Substitutions in an antibody Fv designed against a Myxococcia DUF1330 domain-containing protein

The binder covers a helical stretch and the neighbouring beta strands of its target, a DUF1330 domain-containing protein from Myxococcia. This surface mixes nonpolar side chains with polar and charged ones. All structures and binding outcomes described here come from computation, and none has been measured.

Target sequence: MPTYLSAIITVKNPEKLKEYISQVPATMAPFGATLVFRGKVHTVLNGEEKHHIEAVFSFESAAKIEAWYQSDAYQSLIPVRDEGANMTISILEGF

Starting Fv: VH: EVKLVESGPELKKPGETVKISCKASGFKLTYDKVNWVKQAPGKGLKWMGWILVDLELDTYADDFKGRFAFSLETSASTAYLQINNLKNEDTATYFCARNGALSTYFDYWGQGTTLTVSS VL: DIVMTQAPATLSVTPGDRVSLSCRASQSVSYLLYWYQQKSHESPRLLLKYISELASGIPSRFSGSGSGSDFTLTINSVEPEDVGMYYCQNSKSQPWTFGGGTKLEIK

Binder residues are labelled HC (heavy chain) or LC (light chain), and numbering runs sequentially along each chain rather than following an antibody scheme. In the starting model, HC Tyr31, Asp54 and Leu55 gather around target Arg38 on the strands, while HC Leu102 lies where helix and strands meet. HC Trp50, Leu52, Leu57 and Asp58 and LC Tyr31 and Leu32 line the helical stretch. Each variant is made from, and compared with, the baseline, meaning the best design so far.

The HC Tyr31Arg/Leu57Val variant is predicted to lose much of its affinity. In the baseline, HC Tyr31 of CDR-H1 rests against target Leu35, Phe37 and Arg38, and HC Leu57 of CDR-H2 against target Lys18. The variant cannot be placed reliably, so its contacts are unknown. A positive charge beside target Arg38 may be repelled, although the shorter valine could also contribute.

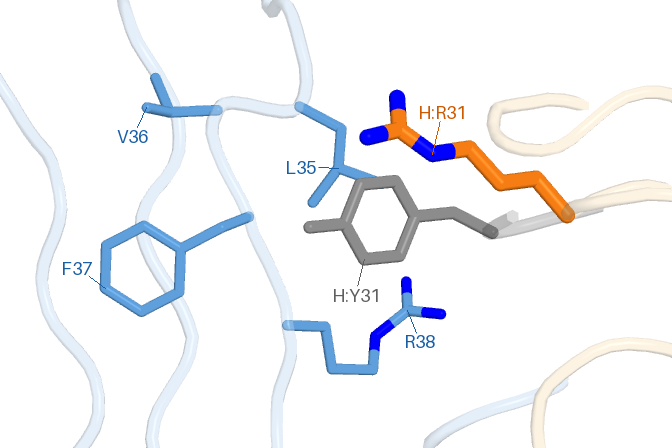
HC Tyr31Arg is shown with the old side chain in gray, the new one in orange, and target Leu35, Val36, Phe37 and Arg38 in blue. Each close-up shows one of several predicted models, with close polar atoms joined by dashes; a bond that most other predictions lack is treated as absent in the text.

The computed consequence of HC Tyr31Leu/Leu55Trp is greatly weakened binding. Again, no dependable binding geometry emerges. Leucine removes the ring at HC position 31, while tryptophan may be too large for the space that HC Leu55 of CDR-H2 occupies against target Arg38 and Ile53. The two effects cannot be separated.

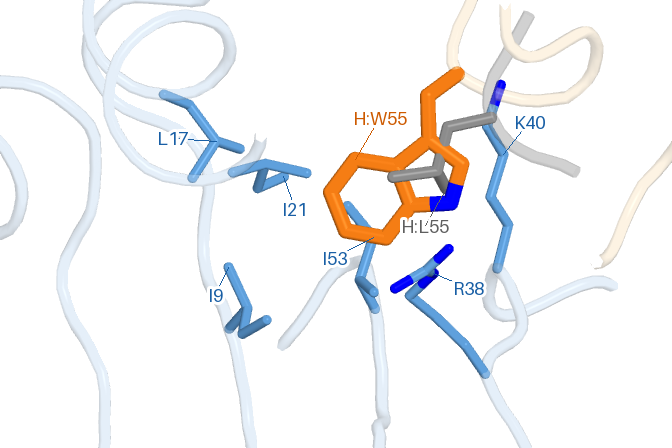
HC Leu55Trp is shown with target residues including Ile21, Arg38, Lys40 and Ile53.

After HC Asp58Ser/LC Tyr50Phe, modelled binding deteriorates sharply. In the baseline, HC Asp58 of CDR-H2 hydrogen-bonds through its backbone to target Lys18, and LC Tyr50 of CDR-L2 only grazes target Ala29. Both contacts could in principle survive, so they do not explain why the variant's position becomes uncertain. Loss of negative charge near the lysine is one possibility.

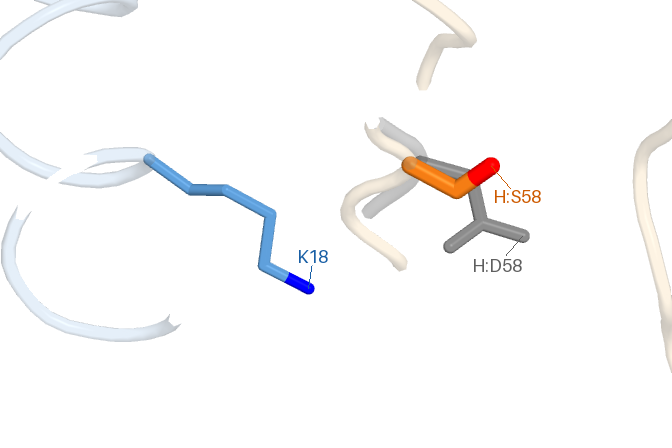
HC Asp58Ser is shown with target Lys18.

The HC Lys33Phe variant gains predicted affinity and becomes the baseline. The original CDR-H1 lysine only brushes target Ile21, Ser22 and Pro25, whereas phenylalanine sits against Ile21. LC Gln94 also acquires a hydrogen bond to target Ser22. The gain belongs to this single substitution, probably because a nonpolar ring suits this part of the helix better than a flexible, charged side chain.

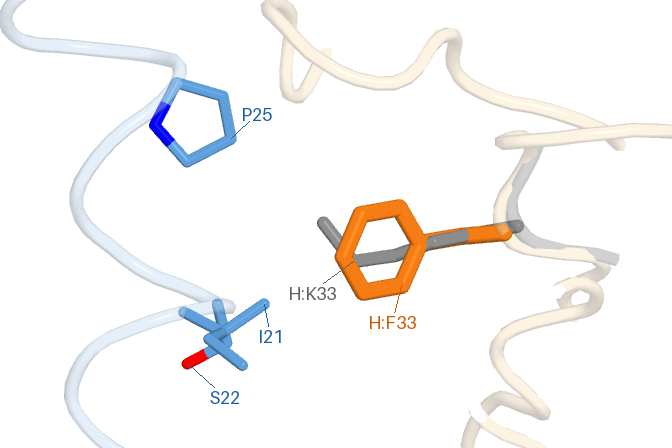
HC Lys33Phe is shown with target Ile21, Ser22 and Pro25.

The predicted consequence of HC Tyr31Trp is weakened binding. Tryptophan still lies against target Leu35 and Phe37, but exchanges the tyrosine's packing against Arg38 for a hydrogen bond to that residue's backbone. The larger ring apparently fits less well despite the new bond, and tyrosine stays.

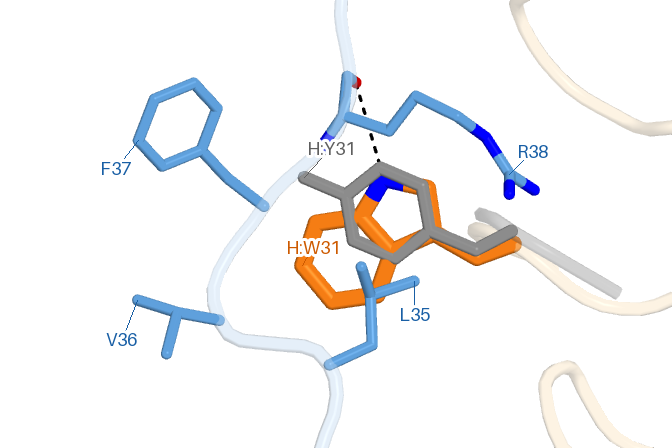
HC Tyr31Trp is shown with target Leu35, Val36, Phe37 and Arg38.

After HC Phe33Ile/LC Leu32Ile, computed binding deteriorates. HC Ile33 makes no lasting contact with the target, giving up the phenylalanine's hold on Ile21. In CDR-L1, LC Ile32 still meets target Ala26, but LC Tyr31 loses its hydrogen bond to the Ala26 backbone. New contacts from HC Thr104, LC Lys92 and LC Gln94 to target Ala26, Ser76 and Gln23, respectively, do not compensate. The missing ring is a plausible cause, although it is not isolated here.

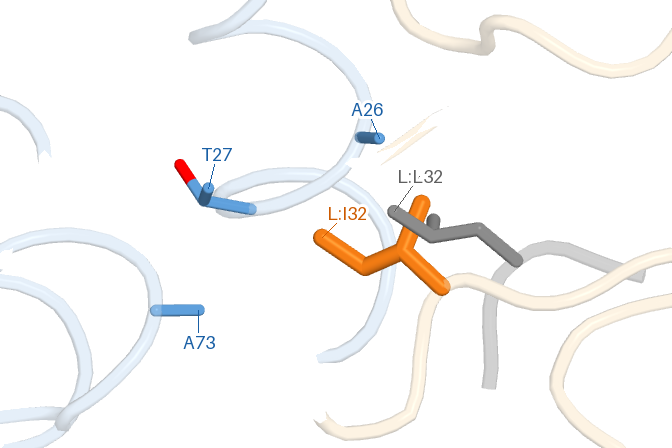
LC Leu32Ile is shown with target Ala26, Thr27 and Ala73.

The HC Asp54Phe/LC Tyr50Asn variant shows a large loss of predicted affinity. It removes both the CDR-H2 salt bridge from HC Asp54 to target Arg38 and the LC Tyr50 ring, which in the current baseline rests on target Ala29. The modelled complex is too uncertain to interpret, and either loss could be responsible.

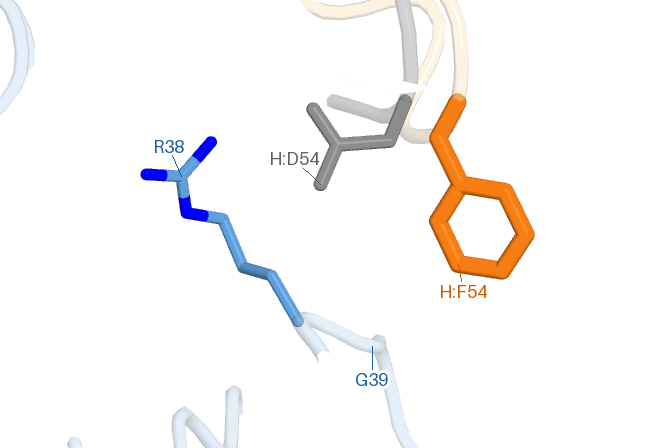
HC Asp54Phe is shown with target Arg38 and Gly39.

The expected consequence of HC Tyr31Phe/LC Leu32Val is preserved binding. HC Phe31 keeps contact with target Leu35 and Arg38 but not Phe37, and LC Val32 still reaches target Ala26. Elsewhere, HC Asp58 gains a salt bridge to target Lys18, and LC Gln94 settles against target Ser22. Small gains and losses may cancel, and neither substitution is carried forward.

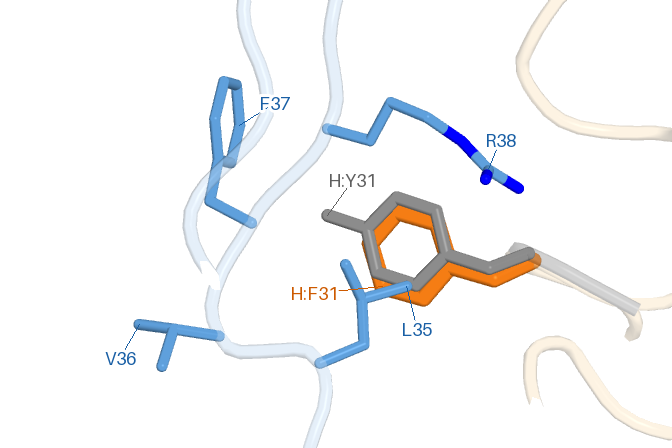
HC Tyr31Phe is shown with target Leu35, Val36, Phe37 and Arg38.

After HC Asp54Tyr, predicted binding deteriorates severely. The Fv no longer adopts a well-defined position on the target. Because this substitution is made alone, it points to the aspartate itself, most likely because a bulky neutral ring cannot replace its charge pairing with target Arg38.

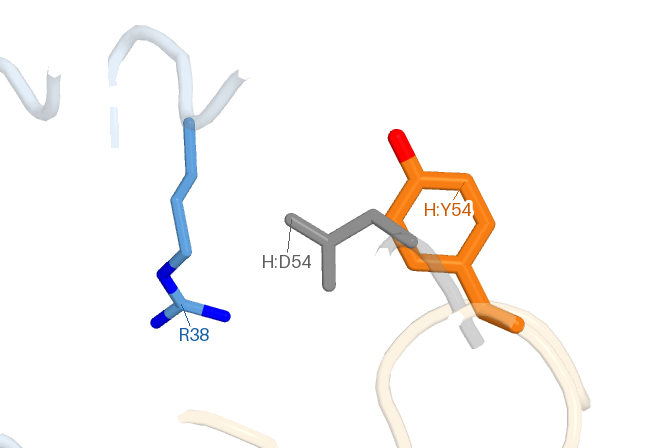
HC Asp54Tyr is shown with target Arg38.

The LC Gln94Pro/Pro95Phe variant gains affinity in the model, and both CDR-L3 substitutions enter the baseline. LC Pro94 only skims target Ser22, to which the glutamine was hydrogen-bonded, and neither residue at LC position 95 engages the target consistently. The local contacts therefore do not explain the gain. The salt bridge from HC Asp58 to target Lys18 appears, although it also appeared earlier without a net benefit. Moving the proline may favor a useful loop shape.

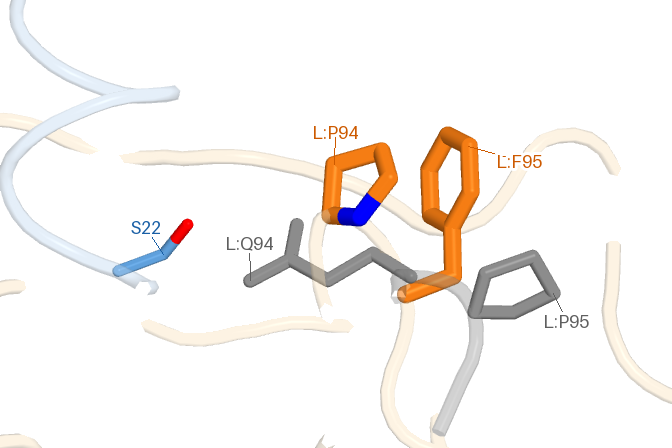
LC Gln94Pro/Pro95Phe is shown with target Ser22.

The modelled consequence of HC Asp54Tyr/Leu102Val is weakened binding. HC Tyr54 gives up the salt bridge to target Arg38 for a glancing contact with Lys40. In CDR-H3, HC Leu102 nestles among target Met28, Ala33, Thr34, Leu35 and Phe57; the shorter valine loses Thr34 and Leu35 but adds a backbone hydrogen bond to Ala29. HC Phe33 and Ser103 gain contacts with target Pro25, and HC Leu55 with target Lys40. The decline is milder than for HC Asp54Tyr alone, but the baseline differs, so valine cannot be credited.

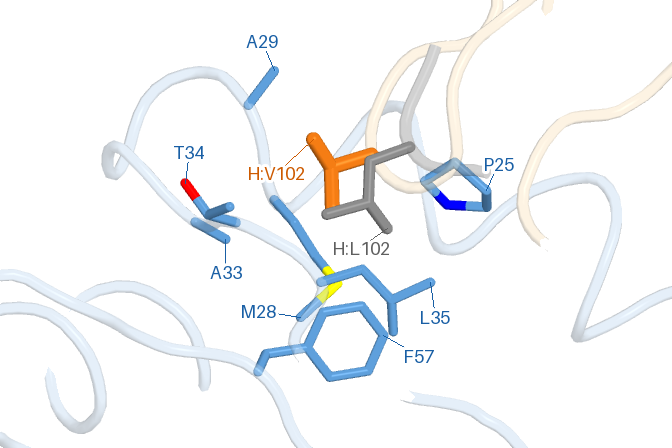
HC Leu102Val is shown with target residues including Met28, Ala29, Ala33, Thr34, Leu35 and Phe57.

After HC Leu57Glu/Leu102Trp, computed binding deteriorates greatly. No trustworthy arrangement of the complex is found. Tryptophan may overfill the hollow that holds HC Leu102. Glutamate at HC position 57 could in principle pair with target Lys18, but it also removes the leucine's nonpolar contact with that residue, so either substitution may contribute.

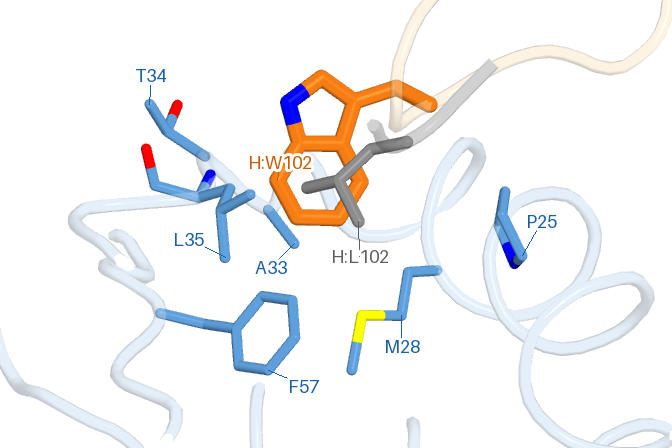
HC Leu102Trp is shown with target Pro25, Met28, Ala33, Thr34, Leu35 and Phe57.

The HC Ala101Pro variant keeps its predicted affinity. Proline leans on target Leu35 as alanine does, and HC Leu55 adds packing and a backbone hydrogen bond to target Lys40. CDR-H3 seems to tolerate the more rigid residue, but the extra contacts bring no clear advantage and alanine is retained.

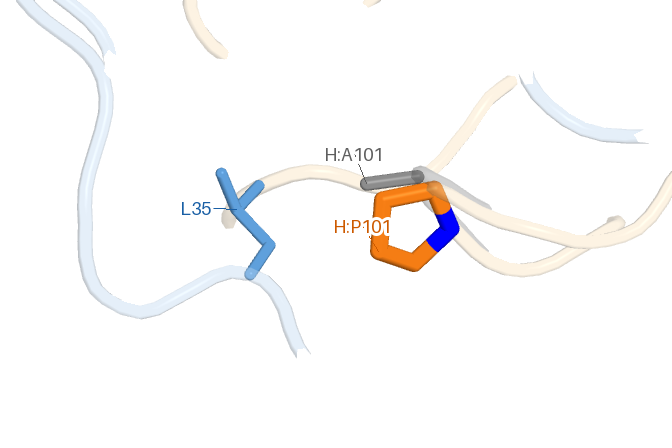
HC Ala101Pro is shown with target Leu35.

The predicted consequence of HC Asp58Glu/LC Leu32Phe is weakened binding. HC Glu58 keeps the backbone hydrogen bond to target Lys18 but loses the salt bridge, suggesting that side-chain length matters as well as charge. LC Phe32 reaches target Thr27 in addition to Ala26. Its wider contact may be insufficient compensation, or the ring may itself crowd the helix.

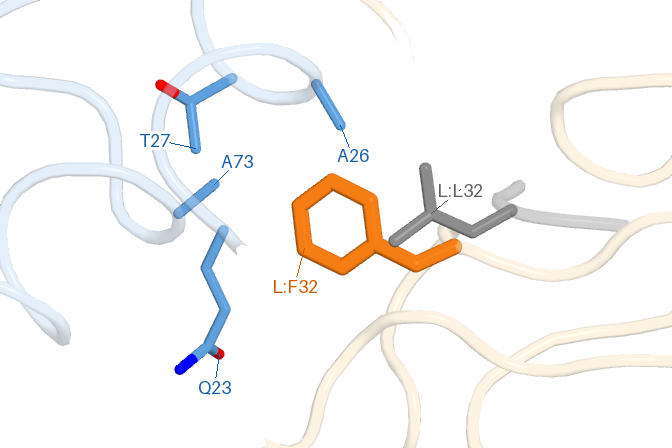
LC Leu32Phe is shown with target Gln23, Ala26, Thr27 and Ala73.

After HC Leu102Pro/LC Ser93Tyr, modelled binding deteriorates steeply. HC Pro102 touches only target Pro25, vacating the hollow around Met28 and Phe57. HC Phe33 also loses target Ile21, HC Ala101 loses target Leu35, and the HC Asp58 salt bridge breaks. In CDR-L3, LC Tyr93 spreads over target Glu19, Ser22 and Gln23, whereas serine scarcely reached Gln23. The pattern suggests that the leucine anchors the wider interface, although the tyrosine could also shift the Fv.

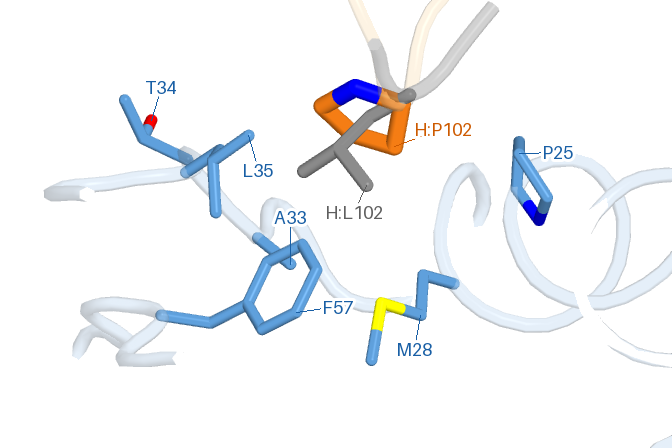
HC Leu102Pro is shown with target Pro25, Met28, Ala33, Thr34, Leu35 and Phe57.

The HC Ser103Ala variant is expected to keep its affinity. Both residues make only marginal contact with target Pro25, so the hydroxyl at this CDR-H3 position appears to contribute little. The baseline is unchanged.

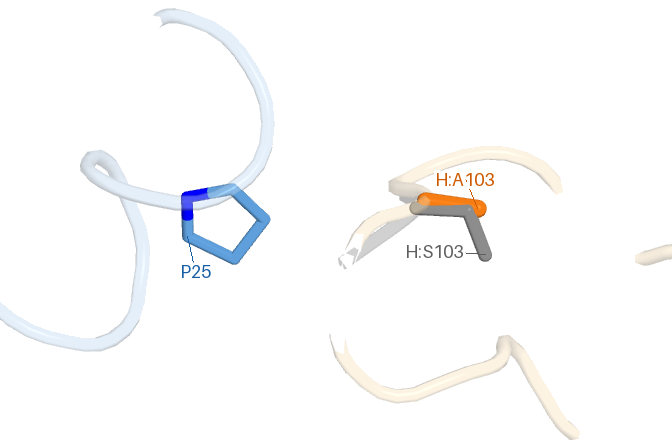
HC Ser103Ala is shown with target Pro25.

The computed consequence of HC Asn99Ser/LC Leu32Val is strengthened binding, and both substitutions are kept. HC position 99 in CDR-H3 has no persistent target contact before or after, and LC Val32 meets target Ala26 as leucine did. The differences lie elsewhere: HC Thr104 comes to rest on target Pro25, and LC Trp96 hydrogen-bonds to the backbone of target Ser22, while HC Trp50 releases target Lys18 and HC Leu102 releases target Leu35. The smaller side chains may let the loops settle differently against the helix. LC Leu32Val brought no net gain alongside HC Tyr31Phe, and neither of the present substitutions is tested alone, so the credit goes to the pair.

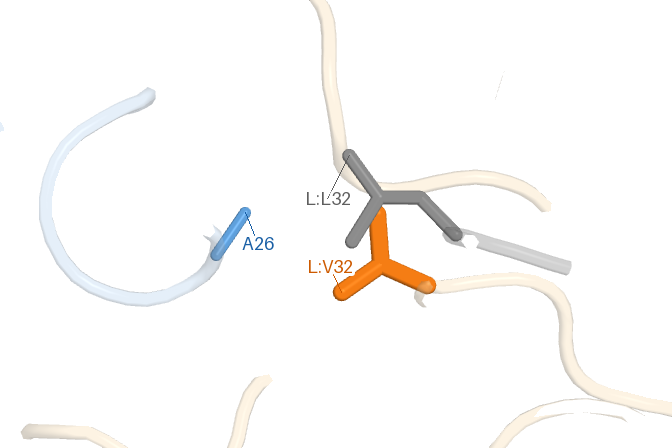
LC Leu32Val is shown with target Ala26.

This last variant is the best design overall, carrying HC Lys33Phe/Asn99Ser and LC Leu32Val/Gln94Pro/Pro95Phe. It is predicted to bind far better than the starting Fv, and its interface is modelled with confidence.

Final Fv: VH: EVKLVESGPELKKPGETVKISCKASGFKLTYDFVNWVKQAPGKGLKWMGWILVDLELDTYADDFKGRFAFSLETSASTAYLQINNLKNEDTATYFCARSGALSTYFDYWGQGTTLTVSS VL: DIVMTQAPATLSVTPGDRVSLSCRASQSVSYVLYWYQQKSHESPRLLLKYISELASGIPSRFSGSGSGSDFTLTINSVEPEDVGMYYCQNSKSPFWTFGGGTKLEIK

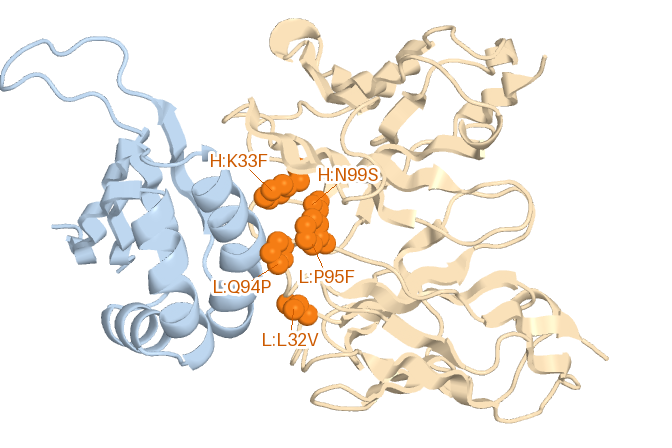
The final complex is shown with the target in pale blue, the binder in pale orange, and side chains that differ from the start as orange spheres.

On the target's strands, the predictions favor a binder that surrounds Arg38 with complementary charge and close packing. HC Asp54 supplies the salt bridge, HC Leu55 lies against target Arg38 and Ile53, and HC Tyr31 covers target Leu35, Phe37 and Arg38, with phenylalanine tolerated in one paired variant. Between helix and strands, they favor leucine at HC position 102, reaching target Met28 and Phe57, beside a compact alanine or proline at HC position 101.

Along the helix, the predictions favor phenylalanine at HC position 33 against target Ile21, leucine and aspartate at HC positions 57 and 58 beside target Lys18, and a modest aliphatic residue at LC position 32 over target Ala26. HC Trp50 and Thr104 and LC Tyr31, Tyr50, Pro94 and Trp96 complete this face. Loop residues away from direct contact also merit attention, since both favored pairs, LC Pro94/Phe95 and HC Ser99/LC Val32, include one.

The clearest choices to avoid are tyrosine in place of HC Asp54, tryptophan at HC position 31 and lysine at HC position 33. Paired variants argue, less directly, against removing the ring at HC position 31 or 33, enlarging HC Leu55, replacing HC Leu57 or Asp58, or changing the size or shape of HC Leu102. Where these central interactions are lost, new contacts elsewhere do not restore predicted binding.